# Antibody substitutions against an LprI-like protein

The target is a lysozyme inhibitor LprI-like N-terminal domain-containing protein from Alphaproteobacteria, possibly just one domain of it.

Target sequence: MTTLATLTLLIAAAPAPAQEWNCENPLTQSEMNYCAHQDYKKSDARLNEVWSRAAADAKARDADNTDMDDGRPGYFETLLEGQRSWLAYRDAHCRMEGYEARGGSLEPLLVATCKDHLTQLRSAELEALLETY

Starting antibody Fv, numbered sequentially along each chain: VH: DVQLQESGPSLVKPSQTLSLTCSVTGDSITRGYWSWIRKFPGNRLEYMGYVDRDGDTYYNPSLKSRISITRDTSKNQYYLDLNSVTTEDTATYYCANLDKGYWGQGTLVTVSA VL: DIVLTQSPATLSVTPGNSVSLSCRASQSVYHDLHWYQQKSHESPRLLIKYADDLQSGIPSRFSGSGSGTDFTLSINSVETEDFGMYFCQQHSGHTITFGGGTKLEIK

Folding the sequences together gives this model.
Amino acid sequence: MTTLATLTLLIAAAPAPAQEWNCENPLTQSEMNYCAHQDYKKSDARLNEVWSRAAADAKARDADNTDMDDGRPGYFETLLEGQRSWLAYRDAHCRMEGYEARGGSLEPLLVATCKDHLTQLRSAELEALLETY
Amino acid sequence: DVQLQESGPSLVKPSQTLSLTCSVTGDSITRGYWSWIRKFPGNRLEYMGYVDRDGDTYYNPSLKSRISITRDTSKNQYYLDLNSVTTEDTATYYCANLDKGYWGQGTLVTVSA
Amino acid sequence: DIVLTQSPATLSVTPGNSVSLSCRASQSVYHDLHWYQQKSHESPRLLIKYADDLQSGIPSRFSGSGSGTDFTLSINSVETEDFGMYFCQQHSGHTITFGGGTKLEIK
């Protein structure tokens, strides 16, 4: 999987408004939490890009199959339902993983790392749906 | 064309149950997400809940102990029950399919003794 | 729960000028974020789906942008018919929420 989310999470990304944190070698819990969140933001942005392509493809397939009516939802409606359900799953599961450190300063790290991992996997699933021959 | 129409009483007494019906023509309530939304005086919109294609419901947590959304697929209708109303529940109630941009005209429900 | 924060709460503008309305989500909603216009005594009108998909029948002076947590509705050369309330709405996961709205009014 890309880049082993943990590795990319440790690459430096210093935000201008908060502090100049070095994600190449975070040493404190606050630095680790920040860097994990930055890696999740990157995987989130990738999923958003892949989603746009998957949604457009599904809408195109609906247009190409207008005379197909077996009483079931079309391609885009089905894809959207799956994405909304996956998001609910991801957030609940990662909340549970965060509960290993419930209430502590480690909890946000566990949540962000979990979300980053699952989000990368989802992008791969959607990319697989887009593969053509 | 798809049409959504709310129906039900315009006046409900405090502590009673507000019950509304949304009648849908031109599309099937067995597909997508079919919602109830209300607009308070002062132009604030509040999402209340939906019923999805499988009949599963999801509610705004602020209403979860008082709200019930049900449906009758043979009539292509879905329903709102809001229990134990107070004057703070006075609002214009809309049924809607948000993904498709379909809204009913809205019905004002006043809660007053 | 996902909170949508719209800013500013009120935006006064002279017709002909351009404006941007902001919607910020408390967590990523990807681009499952939509924009509505509501004028007095009317049902809300869907302007933009999925962050940037302008709906049929909506004037091209409207556009949307953003993804994740930060979203913008832009109106180029505001016309007098554009005054009213604007709401953002998200449906990520199983929950739907609306923003508090921005009132667009004549300066």

All the structures and binding outcomes described here are computed, and none has been measured.

## VH R31Y + VH D99I

Q: How does a mutant with tyrosine in CDR-H1 and isoleucine in CDR-H3 compare with the parent, the best design so far?

A: It comes out far behind in the prediction, so the starting design remains the parent. There, VH Arg31 only grazes target Arg72 and Glu77, while VH Asp99 forms a salt bridge with target Arg84. The mutant cannot be placed reliably on the target. Losing the bridge is a plausible cause, but the substitutions are not tested separately.

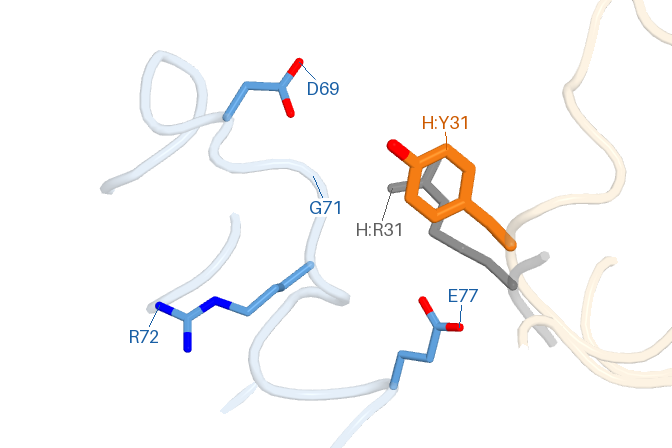
VH R31Y is laid onto the parent's pose near target Arg72 and Glu77, with the old side chain gray, the new one orange and target residues blue. Here and below, any dashes link polar atoms that lie close in one sampled model; the text goes by what most predictions agree on, which may be fewer bonds.

## VH R31D + VL G93Y

Q: What if VH Arg31 reverses its charge while a CDR-L3 glycine becomes tyrosine?

A: The result is a large predicted loss, and the pair is dropped. VH Arg31 has little contact to lose, and VL Gly93 just brushes target Arg84, Leu87 and Ala88. Aspartate might be repelled by target Glu77, or tyrosine might crowd the target helix. With no dependable model of the complex, both remain guesses.

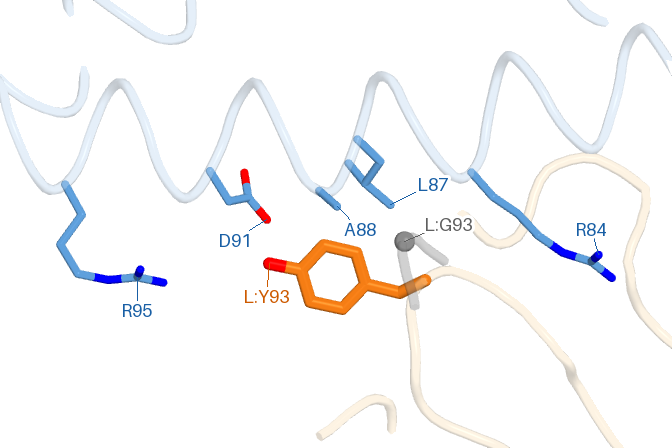
VL G93Y is shown with target Arg84, Leu87, Ala88 and Asp91.

## VH Y33E

Q: How does an acid fare in place of this CDR-H1 aromatic ring?

A: Predicted binding is improved, and this mutant becomes the parent. VH Tyr33 rests against target Arg84, whereas glutamate forms a salt bridge with it, suggesting that this arginine favors an opposite charge over a ring here.

Light-chain contacts shift too. VL Ser28 gains a hydrogen bond to target Asn48, and VL His31 bonds to target Trp51 and packs against Phe76, although VL Tyr30 stops packing against target Asp44.

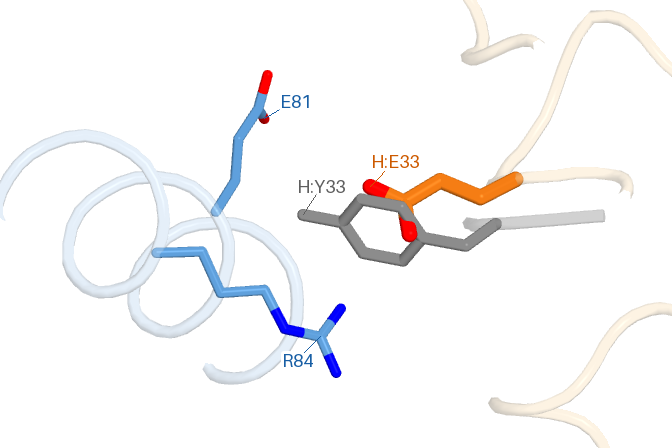
VH Y33E is shown with target Glu81 and Arg84.

## VH D99S + VL Y50H

Q: What happens with serine in CDR-H3 and histidine in CDR-L2?

A: The pair is predicted to be very damaging and is not kept. In the parent, VH Asp99 pairs with target Arg84, and VL Tyr50 lies against target Phe76 and Leu80. Serine has no charge, and histidine offers a smaller, more polar ring to that hydrophobic patch. Either could matter, and the mutant's placement is too uncertain to tell.

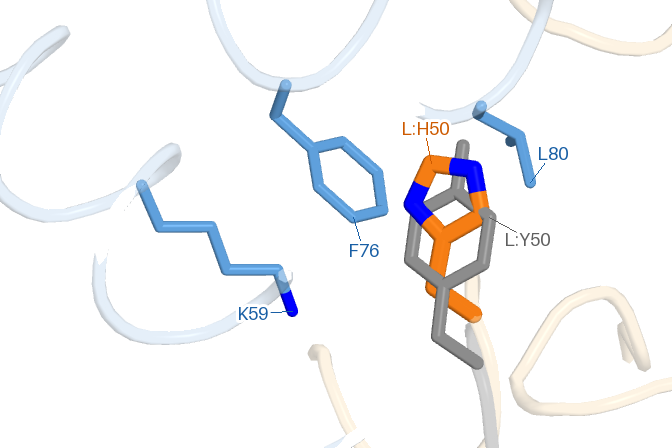
VL Y50H is shown with target Lys59, Phe76 and Leu80.

## VL S28G

Q: What is the effect of removing this small CDR-L1 side chain?

A: The mutant comes out behind in the prediction, so serine stays. VL Ser28 hydrogen-bonds to target Asp44 and Asn48, while glycine has no hydroxyl and scarcely reaches Asp44. Hydrogen bonds from VL Gln27 to target Asp91 and from the VL Gly68 backbone to target Asn48 also disappear, as does the packing of VL His31 against target Phe76. Glycine's flexibility may unsettle the loop.

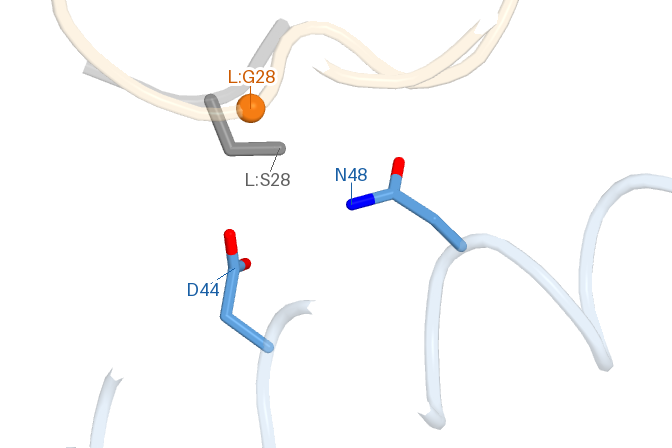
VL S28G is shown with target Asp44 and Asn48.

## VL S92Y

Q: And if a CDR-L3 serine grows into a tyrosine?

A: This brings a predicted gain, and the substitution joins VH Y33E in the parent. VL Ser92 makes only glancing contact with target Leu87. Tyrosine packs against target Leu87 and Asp91 and hydrogen-bonds to Arg90 and Asp91. A long ring with a polar tip seems well suited to a surface where a leucine adjoins charged residues.

VL Tyr30 also regains its packing against target Asp44, and VL His31 bonds to target Asn48. VL Gln27 and Ser28 lose their hydrogen bonds to the target, so those appear dispensable in this setting.

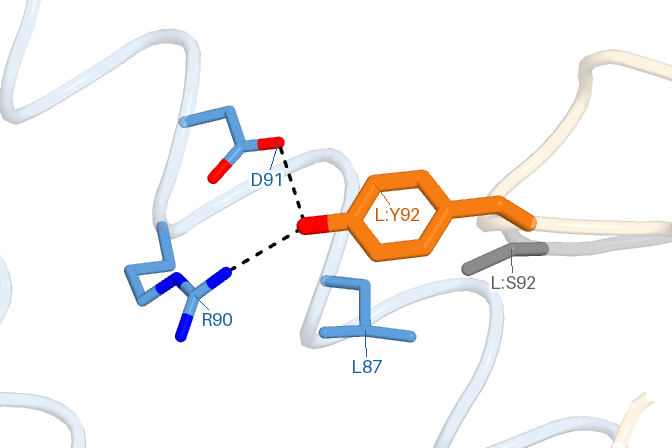
VL S92Y is shown with target Leu87, Arg90 and Asp91.

## VL G93D

Q: How does aspartate do at the next position in CDR-L3?

A: Predicted binding is reduced, and glycine is retained. Where VL Gly93 hardly meets the target, aspartate packs against target Leu87 and Ala88, and VL His91 gains a backbone hydrogen bond to target Arg84. However, the new carboxylate sits near target Asp91. Charge repulsion, or simply a side chain where glycine fits better, may outweigh the added contact.

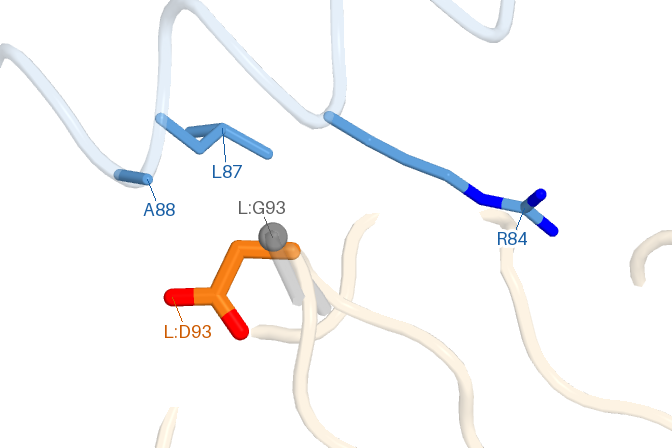
VL G93D is shown with target Arg84, Leu87 and Ala88.

## VH D99S + VL D32F

Q: What follows when aspartates in CDR-H3 and CDR-L1 both become neutral?

A: Predicted binding falls sharply, and the parent stands. VH Asp99 and VL Asp32 each form a salt bridge with target Arg84, which neither serine nor phenylalanine can do. No trustworthy pose emerges. The arginine probably needs its acidic partners, though this mutant cannot show how much each contributes.

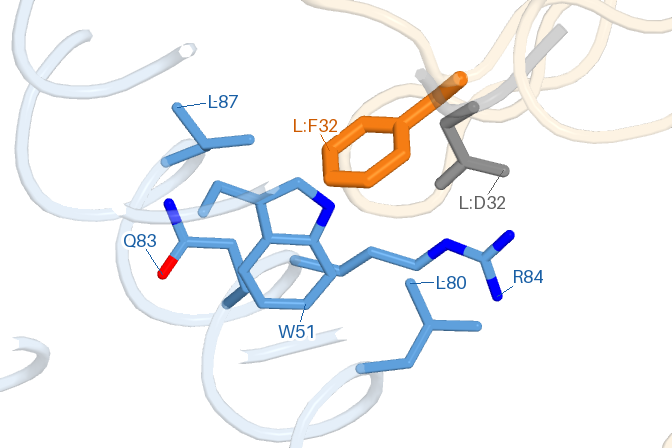
VL D32F is shown with target Trp51, Leu80, Gln83, Arg84 and Leu87.

## VL Y30E

Q: What does glutamate do in place of the light chain's CDR-L1 tyrosine?

A: It is predicted to be very harmful and is discarded. VL Tyr30 packs against target Asp44, Leu47, Asn48 and Leu87 and hydrogen-bonds to Asp44 and Arg90. Glutamate finds a hydrogen bond to target Gln83, but gives up the packing and brings negative charge close to Asp44. VL Tyr92 also loses its hold on target Asp91. This site seems to need a ring that covers the leucines while still bonding to their polar neighbors.

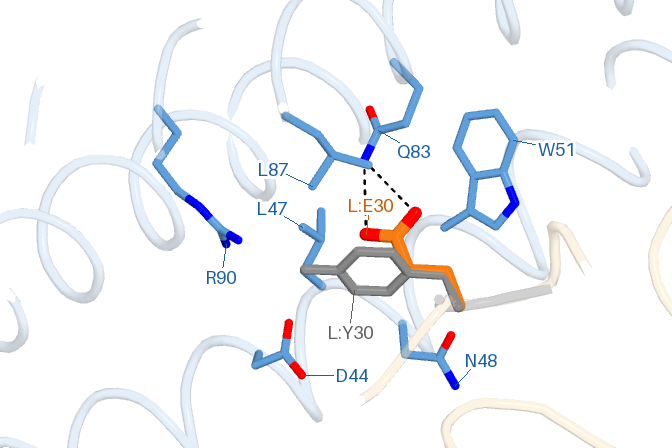
VL Y30E is shown with target Asp44, Leu47, Asn48, Gln83, Leu87 and Arg90.

## VH D99R

Q: What if the only change is a charge reversal in CDR-H3?

A: A large predicted loss follows, so aspartate stays. The salt bridge from VH Asp99 to target Arg84 becomes impossible, and the mutant has no convincing bound arrangement. This time the loss belongs to that position alone, likely because the acid is gone, with repulsion between the arginines a possible extra cost.

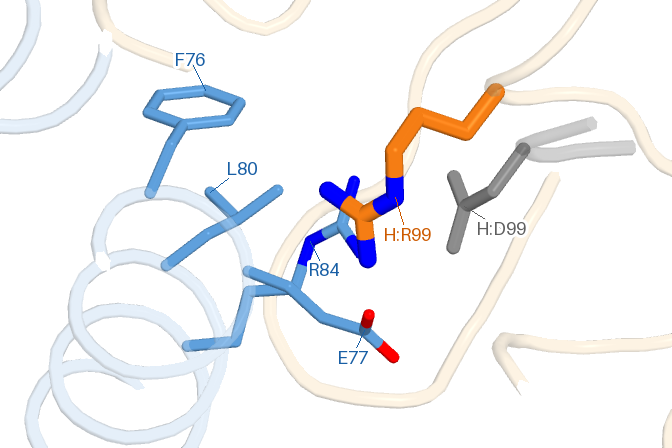
VH D99R is shown with target Phe76, Glu77, Leu80 and Arg84.

## VH E33D

Q: Does shortening the CDR-H1 acid make a difference?

A: Predicted binding is essentially unchanged, and the parent keeps glutamate. In the current parent's model, VH Glu33 only skims target Arg84, and aspartate does the same. The salt bridge seen earlier is therefore not a constant feature. Negative charge near the arginine may matter more than exact reach.

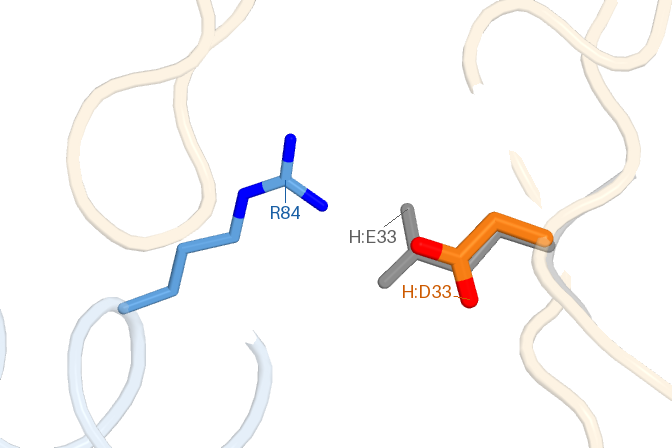
VH E33D is shown with target Arg84.

## VL H91Q + VL Y92W

Q: How do glutamine and tryptophan fare side by side in CDR-L3?

A: Together they come out far behind in the prediction, and neither is carried forward. VL His91 packs against and hydrogen-bonds to target Arg84, while VL Tyr92 engages target Leu87, Arg90 and Asp91. Glutamine lacks the histidine ring, and tryptophan is bulkier than tyrosine and has no hydroxyl. The mutant's position on the target is unresolved, and either change could be responsible.

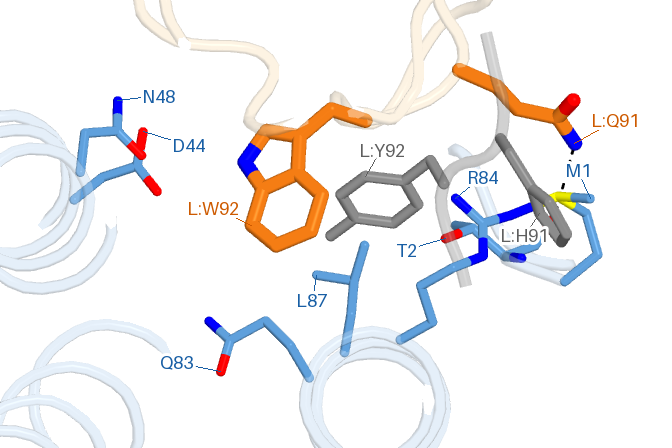
VL H91Q + VL Y92W is shown with target residues including Gln83, Arg84 and Leu87.

## VH D99W + VL G93L

Q: What about larger, hydrophobic side chains in CDR-H3 and CDR-L3?

A: Predicted binding is greatly reduced, leaving the parent as it is. Tryptophan removes the VH Asp99 salt bridge to target Arg84, and leucine adds bulk where VL Gly93 lightly meets target Arg84, Leu87 and Ala88. No reliable complex is obtained. The result fits a need for the acid, but cannot isolate the leucine's effect.

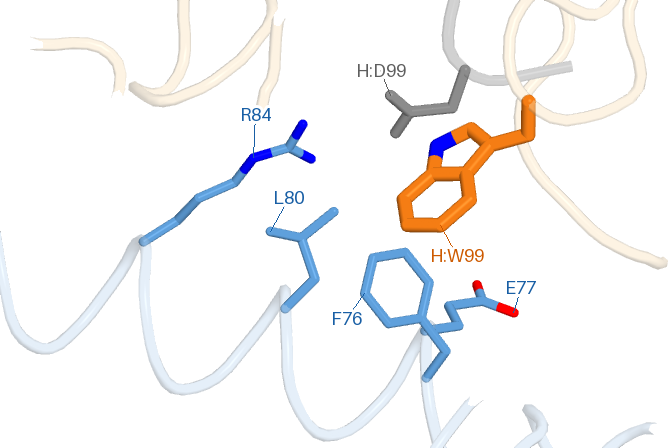
VH D99W is shown with target Phe76, Glu77, Leu80 and Arg84.

## VH R53Y

Q: What comes of exchanging a CDR-H2 arginine for tyrosine?

A: The substitution is predicted to be harmful and is not adopted. VH Arg53 forms a salt bridge with target Glu81, which tyrosine barely reaches. The positive charge may be especially useful because the neighboring VH Asp54 also lies near that glutamate.

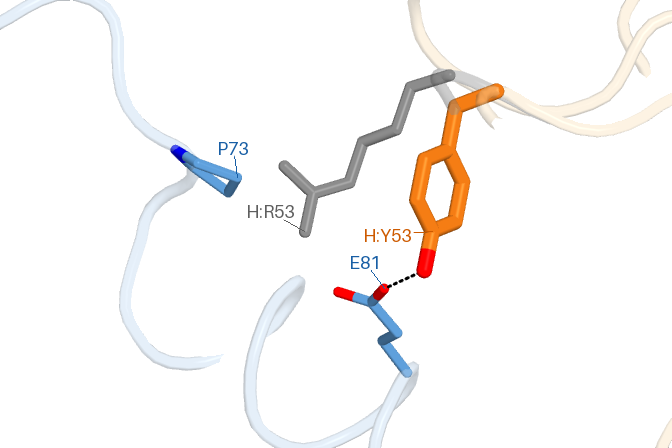
VH R53Y is shown with target Pro73 and Glu81.

## VL L33F + VL D53G

Q: How does phenylalanine in CDR-L1 combine with glycine in CDR-L2?

A: The pair is predicted to be advantageous, and this mutant becomes the parent. Neither leucine nor phenylalanine at VL position 33 touches the target consistently. Glycine gives up the VL Asp53 salt bridge to target Lys59, and VL His91 loses its hydrogen bond to target Arg84. These contacts do not explain the gain, and neither substitution can be credited alone.

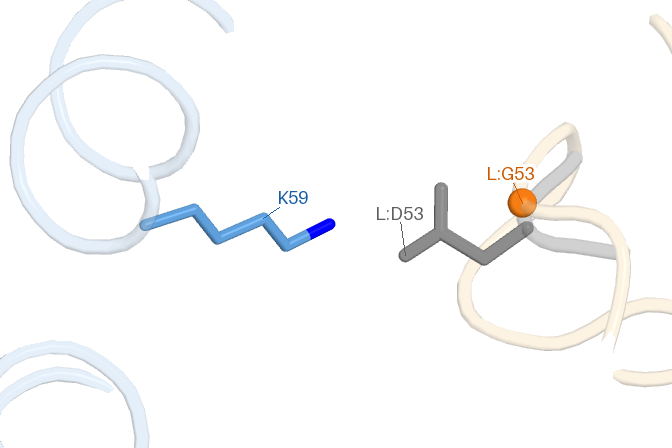
VL D53G is shown with target Lys59.

## VH D99K

Q: How does lysine fare in CDR-H3 of this parent?

A: The predicted loss is large, and aspartate is kept. Lysine cannot replace the salt bridge from VH Asp99 to target Arg84, and the mutant has no credible pose. As with the other replacements here, the missing negative charge is the simplest inference.

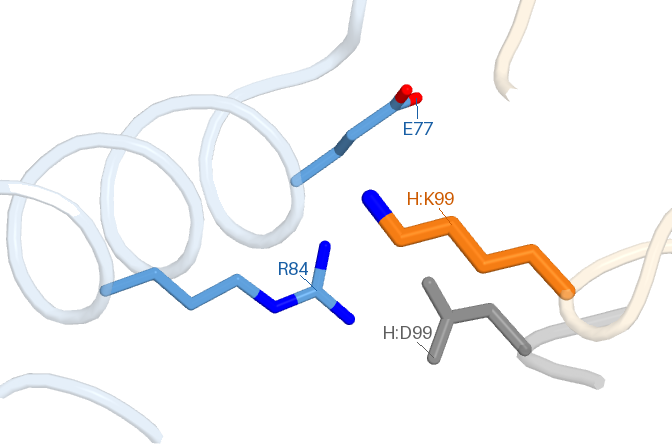
VH D99K is shown with target Glu77 and Arg84.

## The resulting design

The best design overall carries VH Y33E + VL L33F + VL D53G + VL S92Y. It comes out far ahead of the starting design in the prediction, and its interface is modelled with moderate confidence.

Final sequence: VH: DVQLQESGPSLVKPSQTLSLTCSVTGDSITRGEWSWIRKFPGNRLEYMGYVDRDGDTYYNPSLKSRISITRDTSKNQYYLDLNSVTTEDTATYYCANLDKGYWGQGTLVTVSA VL: DIVLTQSPATLSVTPGNSVSLSCRASQSVYHDFHWYQQKSHESPRLLIKYADGLQSGIPSRFSGSGSGTDFTLSINSVETEDFGMYFCQQHYGHTITFGGGTKLEIK

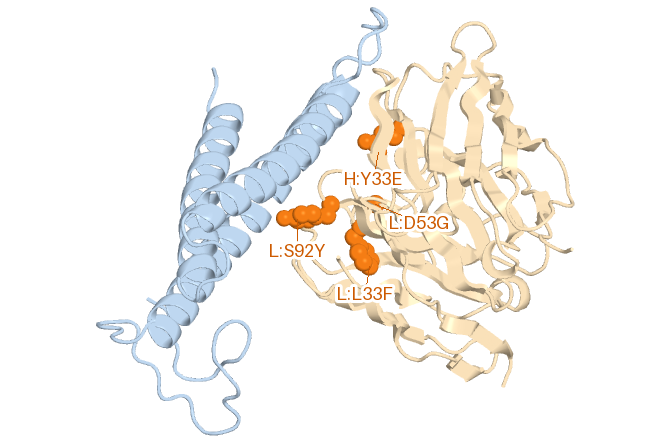
The whole final complex is shown with the target pale blue, the binder pale orange and the side chains that differ from the start as orange spheres.

## What this target wants from a binder

The predictions favor acids around target Arg84, which forms salt bridges with VH Glu33, VH Asp99 and VL Asp32 in the final model and packs against VL His91. Aspartate serves about as well at VH position 33. Every mutant lacking VH Asp99 suffers a large predicted loss, although only the basic replacements are tested alone. Target Glu81 favors a positive partner, supplied by VH Arg53.

The predictions also favor tyrosines at VL positions 30 and 92, where rings cover target Leu47 and Leu87 and hydrogen bonds reach target Asp44, Arg90 and Asp91. VL Tyr50 covers target Phe76 and Leu80, though its importance is not isolated. The salt bridge to target Lys59 appears expendable, at least alongside VL L33F.

The changes to avoid, on these predictions, are removing the charge of VH Asp99 or VH Arg53, putting glycine at VL position 28, and placing acids at VL positions 30 or 93, next to the target's own aspartates. Glycine remains the best-supported choice at VL position 93.